# Editing a nanobody against a DUF433 protein

The target was a DUF433 domain-containing protein from Nostocales, possibly a single domain of it.

Target sequence: MATATNIGTLVTCSPDINNGRPVITGTKTSVSRVVVLYKQGANAEEIARRISHLNLAQVYAALAYYHVNRHQIETELAQAEAEYWNLAELHSQKDKNTDE

Its binding site was helical and mixed acidic, basic and hydrophobic side chains. The binder was a nanobody, numbered sequentially along its chain, as was the target.

Starting nanobody: QVQLQESGGGTVQPGGSLKLSCSAAPELDVSRYSMGWFRQAPGQEREFVAGIRSLFGITYYADSVKGRFTISRDNAMNAVYLQMNSVKAEDTAVYYCAAEKRPGLIDYPEDYDYWGQGTQVTVSS

A model of the two together, with the target as the first chain:
Amino acid sequence: MATATNIGTLVTCSPDINNGRPVITGTKTSVSRVVVLYKQGANAEEIARRISHLNLAQVYAALAYYHVNRHQIETELAQAEAEYWNLAELHSQKDKNTDE
Amino acid sequence: QVQLQESGGGTVQPGGSLKLSCSAAPELDVSRYSMGWFRQAPGQEREFVAGIRSLFGITYYADSVKGRFTISRDNAMNAVYLQMNSVKAEDTAVYYCAAEKRPGLIDYPEDYDYWGQGTQVTVSS
């Protein structure tokens, strides 16, 4: 027996999942990963092809979530950038200490 | 010493094109910073125009410039550009290049730590 899916259930935001960062329900795929591909120019159908375990509804739900919660997702992207460059700095310091 | 310097400003007719450049000093590696263009007309607040994140080349545009302006980054030249096409009178402003020392919200000027001196763009009828 099929019931109508509440679109809000397609995205999950829980402190126990992905450090509280929103994910597509039942997957490990974050909303921000979908947003990055979208901002790089992929349309929803291309995103669903690239992330093959997602269907089109899940991709659109992630994008809708982004547009409603822009501040949250943009903060998440900024934090990911900070984490990335902190790691790059540590690797650069390690390379110099090993007399590269 | 100035860490960001804009160039390429000037007078352009409505519907014309202009390319702004932002050159960064060597100690400010543009590939590691989110970069933004802002503008300010007399008597108005500084307004976000375009931005580019340090990862994945993600770009952002104010609604007023979408489809007309393009931000790009050239890591070899340590520079960021703003290609302005189909310019309008309302694009007249001083344009500023800025960089975020720590990644923040791309369209919030308060999150930007380094600012250029600005370059004037005048769209004359």
């Amino acid at each position: 027996m099929a019931t109508a899916t509440n679109i809000g259930t397609l995205v999950t935001c829980s402190p126990d999942i992905n450090n509280g960062r929103p994910v597509i329900t039942g997957t490990k795929t974050s909303v921000s990963r979908v947003v990055v591909l979208y901002k790089q120019g992929a349309n929803a159908e291309e995103i669903a092809r690239r992330i093959s375990h997602l269907n089109l509804a899940q991709v659109y739900a992630a994008l809708a979530y982004y547009h409603v919660n822009r501040h949250q997702i943009e903060t998440e992207l900024a934090q990911a950038e900070a984490e990335y460059w902190n790691l790059a700095e540590l690797h650069s310091q390690k390379d110099k200490n090993t007399d590269e | 010493q100035v860490q960001l310097q804009e160039s390429g400003g000037g007078t352009v007719q409505p519907g014309g094109s202009l390319k702004l450049s932002c050159s960064a000093a060597p100690e400010l590696d543009v590939s590691r910073y989110s970069m933004g263009w802002f503008r300010q007309a007399p008597g108005q607040e500084r307004e976000f125009v375009a931005g580019i994140r340090s990862l994945f080349g993600i770009t952002y545009y104010a609604d007023s410039v979408k489809g007309r302006f393009t931000i790009s980054r050239d890591n070899a030249m340590n520079a960021v550009y703003l290609q302005m096409n189909s310019v309008k009178a309302e694009d007249t402003a001083v344009y500023y290049c800025a960089a975020e020392k720590r990644p923040g919200l791309i369209d919030y000027p308060e999150d930007y730590d380094y600012w250029g001196q600005g370059t004037q763009v005048t769209v004359s009828s």

All structures, and all judgments of whether binding rose, fell or held, were computed rather than measured. Each variant was compared with the best design so far, called the parent sequence.

## L55H

The binder's L55, in CDR2, packed against target E81, Y84 and W85. With histidine there, the variant was far inferior by the score. No reliable pose emerged, suggesting that a polar ring suited this aromatic patch poorly.

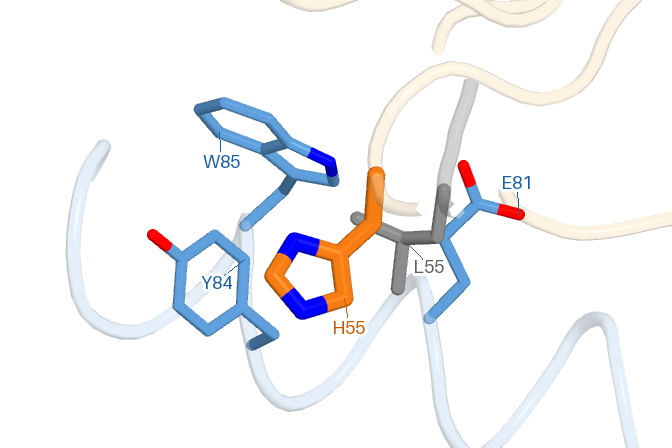
L55H is shown beside target E81, Y84 and W85, with the old side chain gray, the new one orange and target residues blue. Each close-up shows one of several predicted models, with close polar atoms joined by dashes; the discussion ignores those that don't recur across predictions.

## P103Y

P103, in CDR3, rested on target A78, E81 and A82. Tyrosine proved far inferior and left the pose uncertain. The starting loop may have been unable to accommodate its bulk.

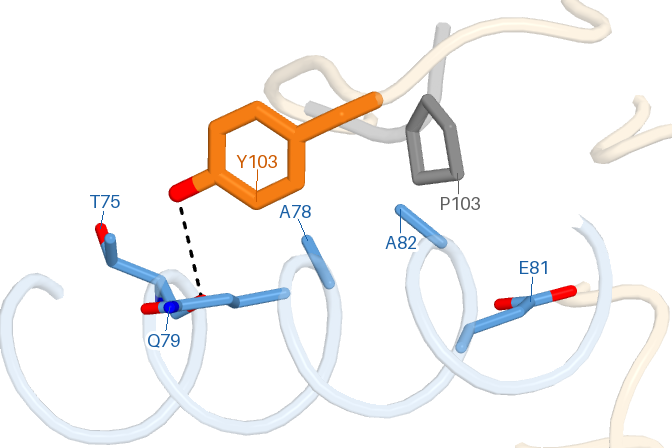
P103Y is shown near target A78, E81 and A82.

## D29T + I58V + E100A + L105F

Binder I58 lay against target V36 and K39, and L105 against H71 and E74; D29 and E100 had no steady contacts. The score placed this variant far below the parent sequence. It had no dependable pose, perhaps because two packing side chains were resized together.

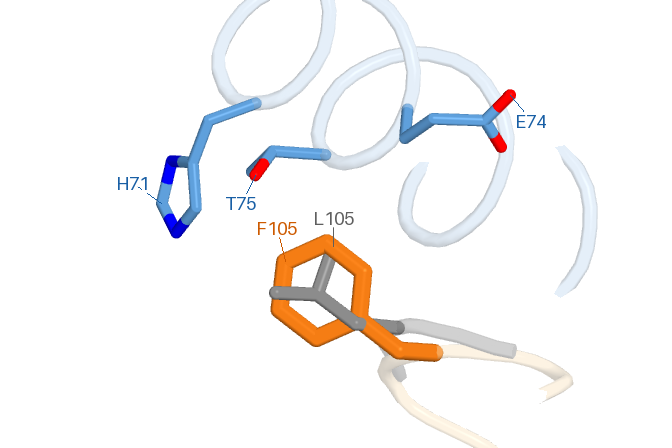
L105F is shown beside target H71, E74 and T75.

## S34R + R53H + S54F + I58T

Binder S34 hydrogen-bonded to target E81, R53 formed salt bridges with E74 and E81, S54 hydrogen-bonded to W85, and I58 met V36 and K39. The combination was far inferior. The complex could not be modelled confidently, with the loss of arginine between two carboxylates one plausible cause.

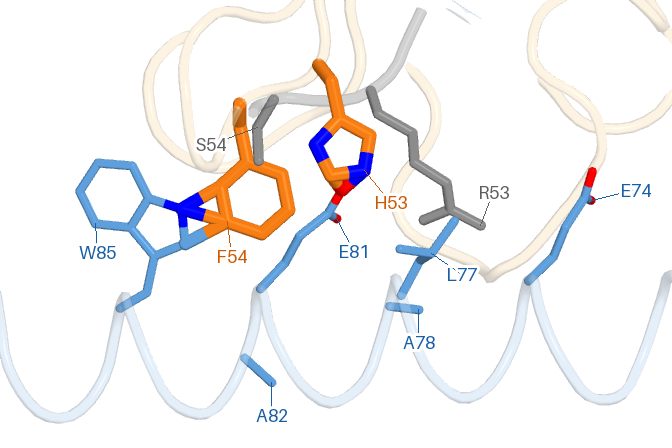
R53H and S54F are shown near target E74, E81 and W85.

## F56V

Binder F56, in CDR2, packed on target V36 while its backbone hydrogen-bonded to Q40. Valine gave a far inferior score. No clear pose remained, so the ring probably helped to hold the original arrangement.

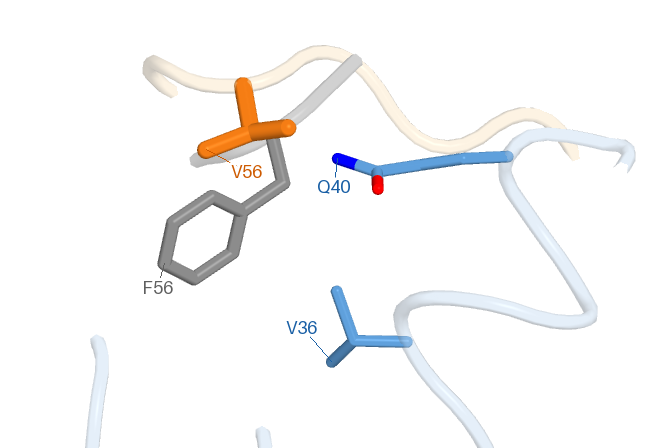
F56V is overlaid on the parent's pose beside target V36 and Q40.

## P103D

Aspartate replaced the binder proline that rested on target A78, E81 and A82. The variant scored about level with the parent sequence, which was retained. D103 only grazed A78, Q79 and A82, implying that proline's packing was dispensable.

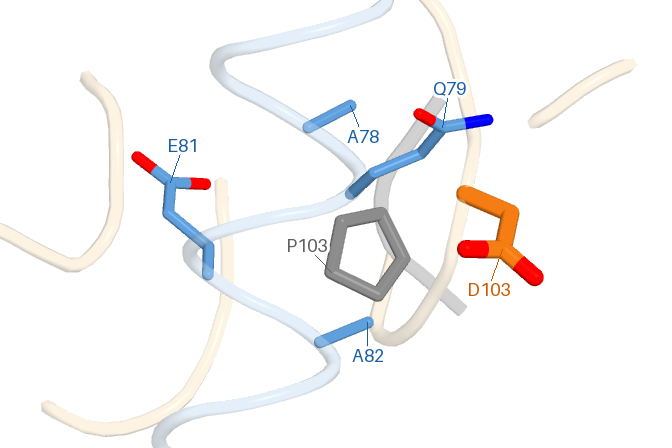
P103D is shown near target A78, Q79, E81 and A82.

## S54W + I58A + T59Q + L105M

Binder S54 contacted target W85, I58 met V36 and K39, T59 brushed K39, and L105 met H71 and E74. By the score, the result was far inferior. No pose was well supported; crowding at 54 or lost packing at 58 could have contributed.

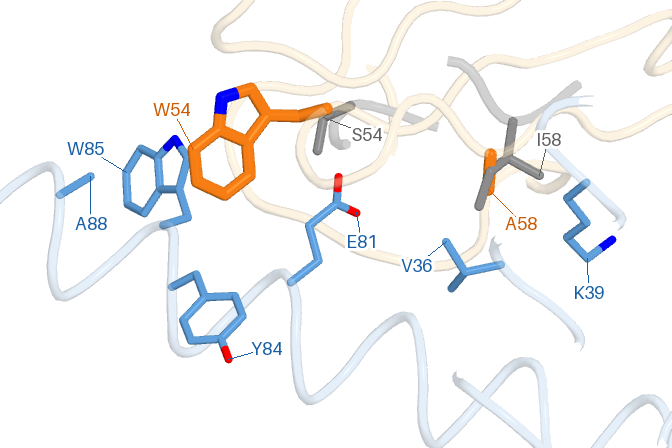
S54W and I58A are shown near target V36, K39, E81 and W85.

## S31D + S34G + S54N + Y108M

Binder S34 and S54 hydrogen-bonded to target E81 and W85 respectively, while S31 grazed W85 and Y108 grazed H71. This variant fell far short of the parent sequence. Its placement was uncertain, possibly because both hydrogen-bonding serines had changed.

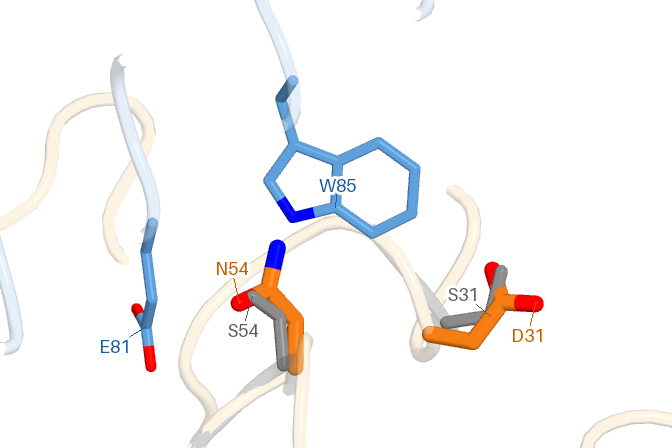
S54N and S31D are overlaid on the parent's pose near target E81 and W85.

## S34P

The binder's S34, in CDR1, hydrogen-bonded to target E81. Proline was superior by the score, and this variant became the parent sequence. P34 packed against E81, binder R53 gained packing on L77, and P103 lost its packing on E81. The serine's hydrogen bond was evidently expendable, and proline may have helped by stiffening the loop.

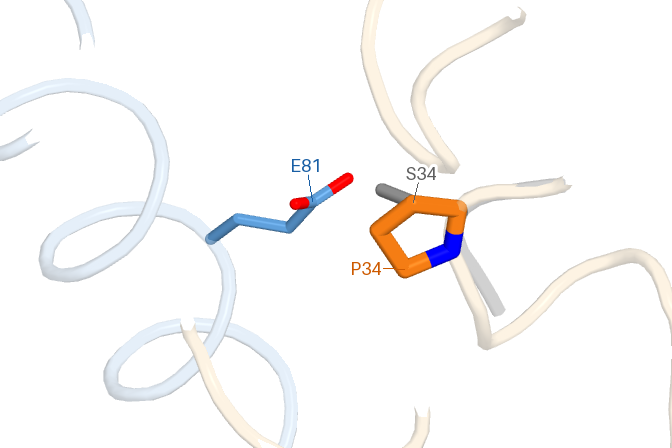
S34P is shown beside target E81.

## R53G + S54P + L105D

Binder R53 bridged target E74 and E81, S54 now hydrogen-bonded to both E81 and W85, and L105 lay on H71 and E74. These edits were far inferior together and yielded no trustworthy pose. They removed hydrogen-bond donors and a positive charge while adding an acid near E74, all likely liabilities.

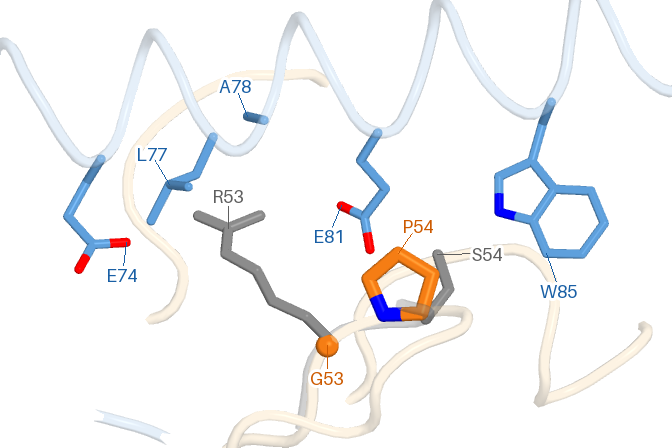
R53G and S54P are overlaid on the parent's pose near target E74, E81 and W85.

## R32W + T59D + Y60H + P103Y

Binder R32 packed on target W85 and paired with E89, T59 brushed K39, Y60 hydrogen-bonded to E74, and P103 met A78 and A82. The score was far inferior to that of the parent sequence. Without a credible pose no edit could be singled out, although tryptophan could not replace arginine's salt bridge.

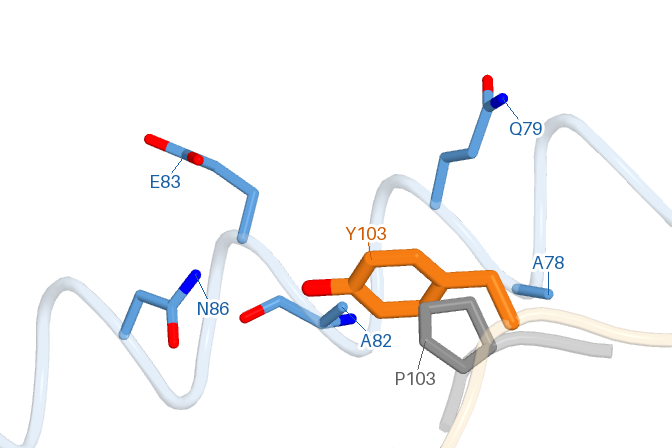
P103Y is overlaid on the parent's pose near target A78, Q79 and A82.

## P34H + L55D + P103V

Binder P34 packed on target E81, L55 on E81, Y84 and W85, and P103 on A78 and A82. A far inferior variant resulted, with its pose unresolved. Aspartate at 55 would have faced an acid and two aromatic rings, a probable mismatch consistent with L55H.

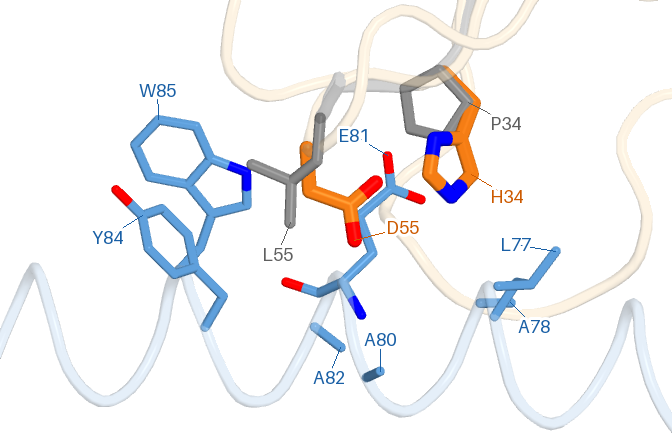
L55D and P34H are overlaid on the parent's pose near target E81, Y84 and W85.

## D29T + S54P + D107P

Binder D29 had no lasting contact, S54 bonded to target E81 and W85, and D107 formed a salt bridge with R70. The variant was far inferior by the score. No convincing pose appeared, perhaps because prolines could not supply those polar interactions and constrained two loops.

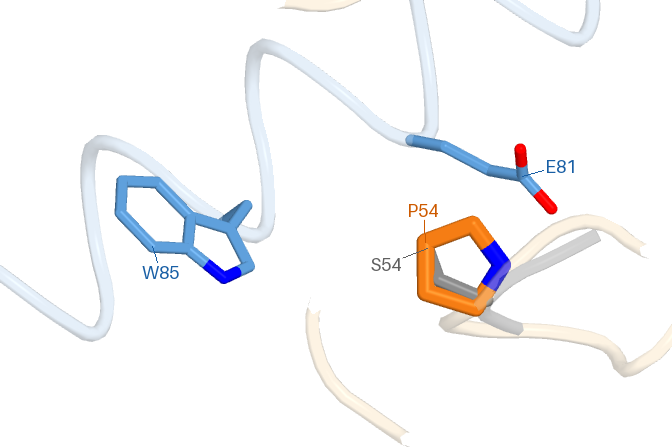
S54P is shown beside target E81 and W85.

## P34G + S54L + I58V + Y60V

Binder P34 and S54 contacted target E81, with S54 also reaching W85; I58 met V36 and K39, and Y60 bonded to E74. This set scored far below the parent sequence. The pose became doubtful, plausibly through the loss of two hydroxyls facing glutamates.

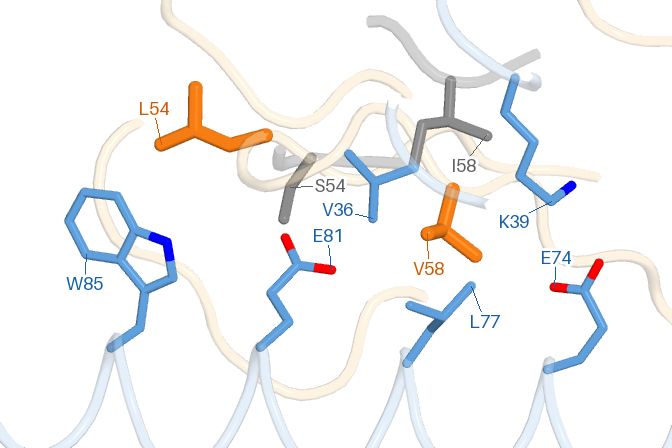
S54L and I58V are shown near target V36, K39, E81 and W85.

## F56T

Threonine replaced the binder phenylalanine that contacted target V36 and Q40. The score was essentially unchanged, and the parent sequence stayed. The nanobody adopted a different pose, however, with T56 just reaching Q79. As with valine, removing the ring appeared to forfeit the original arrangement.

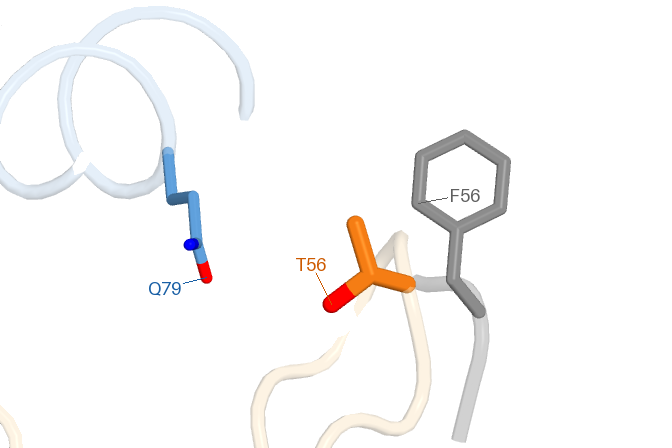
F56T is shown near target Q79, with the old binder overlaid on the new pose.

## L28I + F56Y + I58L + P103Y

Binder L28 had no steady contact, F56 met target V36 and Q40, I58 met V36 and K39, and P103 met A78 and A82. The variant was superior by the score, and all four edits were carried forward.

Y56 kept the packing on V36, L58 packed on K39, and Y103 spread across E81, A82 and W85. Elsewhere in the binder, S54 gained packing on W85 and the T59 backbone bonded to K39. R53 lost L77 and its bond to the E74 backbone, and L55 lost W85. The broader reach of Y103 may have helped, but P103Y alone had been far inferior in the starting design, so any benefit presumably depended on the surrounding sequence.

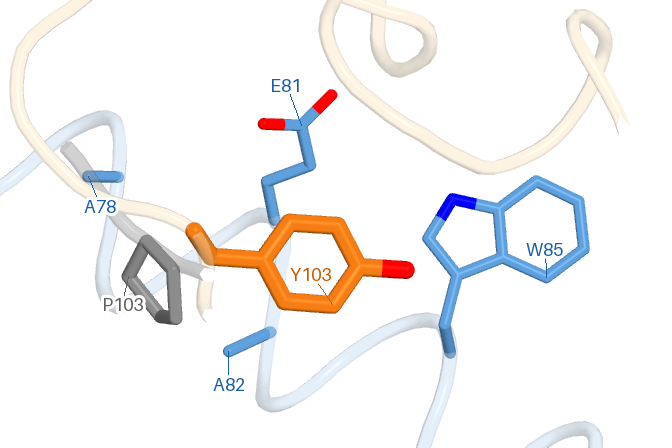
P103Y is shown beside target A78, E81, A82 and W85.

## E100A + K101R + D111S

None of these three CDR3 residues steadily touched the target. Their replacement gave a superior score and a new parent sequence. The new side chains made no steady contacts either. Binder R53 nevertheless regained L77 and the E74 backbone bond, and Y103 added A78, while P34 and S54 stopped packing on E81 and W85 respectively. Removing two acids may have eased repulsion from the glutamate-rich site or reshaped the loop.

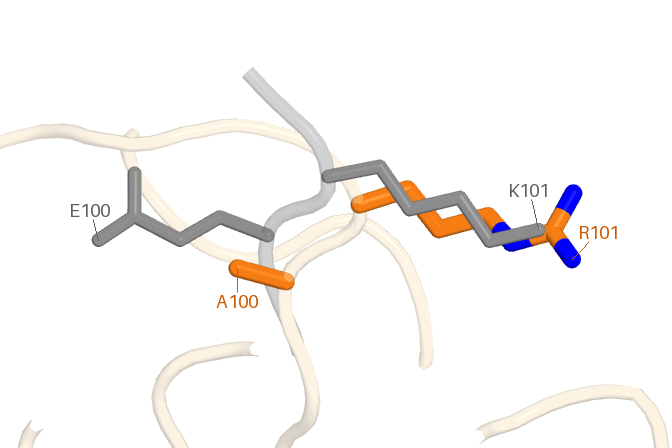
E100A and K101R are shown, with no target residue close enough to be drawn.

## R53I + Y56W + Y103N

Binder R53 bridged target E74 and E81, Y56 contacted V36 and Q40, and Y103 covered A78, E81, A82 and W85. The outcome was far inferior by the score. No reliable pose was found, probably reflecting lost salt bridges and aromatic packing, though the edits were not separated.

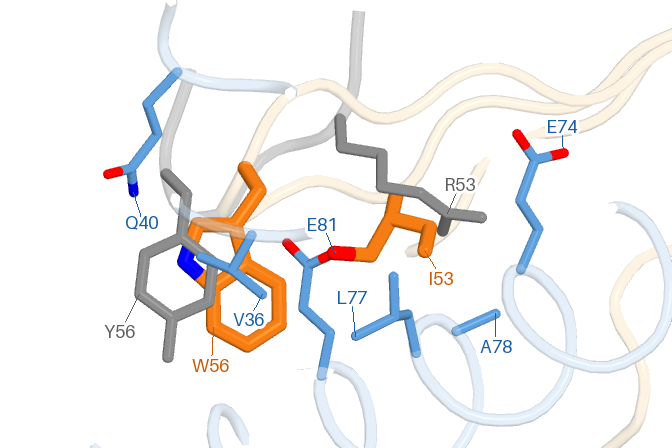
R53I and Y56W are shown near target V36, Q40, E74 and E81.

## The resulting design

The best design combined L28I + S34P + F56Y + I58L + E100A + K101R + P103Y + D111S. It was far superior to the start by the score, and its predicted interface was moderately confident.

Final nanobody: QVQLQESGGGTVQPGGSLKLSCSAAPEIDVSRYPMGWFRQAPGQEREFVAGIRSLYGLTYYADSVKGRFTISRDNAMNAVYLQMNSVKAEDTAVYYCAAARRYGLIDYPESYDYWGQGTQVTVSS

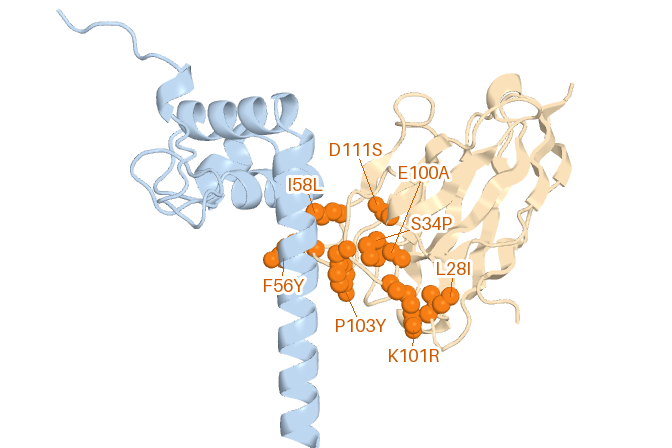
The whole complex is shown with the target pale blue, the binder pale orange and side chains that differ from the start as orange spheres.

## What the target asks of a binder

The predictions favored an interface centered on CDR2. Binder R53 supplied a positive charge between target E74 and E81, while the small, polar S54 bonded to E81 and W85. Every variant altering either was far inferior, although always with other edits present. Position 55 favored leucine against E81 and Y84, position 56 a phenylalanine or tyrosine ring against V36, and position 58 leucine or isoleucine against V36 and K39.

Around this core, the modelled binder used R32 against target W85 and E89, the T59 backbone against K39, the Y60 hydroxyl against E74, and L105 against H71 and E74. Proline was favored at 34, tyrosine at 103 only in a suitable background, and a less acidic CDR3 as one combined change. The predictions argued against histidine or aspartate at 55, small side chains at 56 if the pose was to be kept, and combinations that stripped the binder of its partners for the target's glutamates.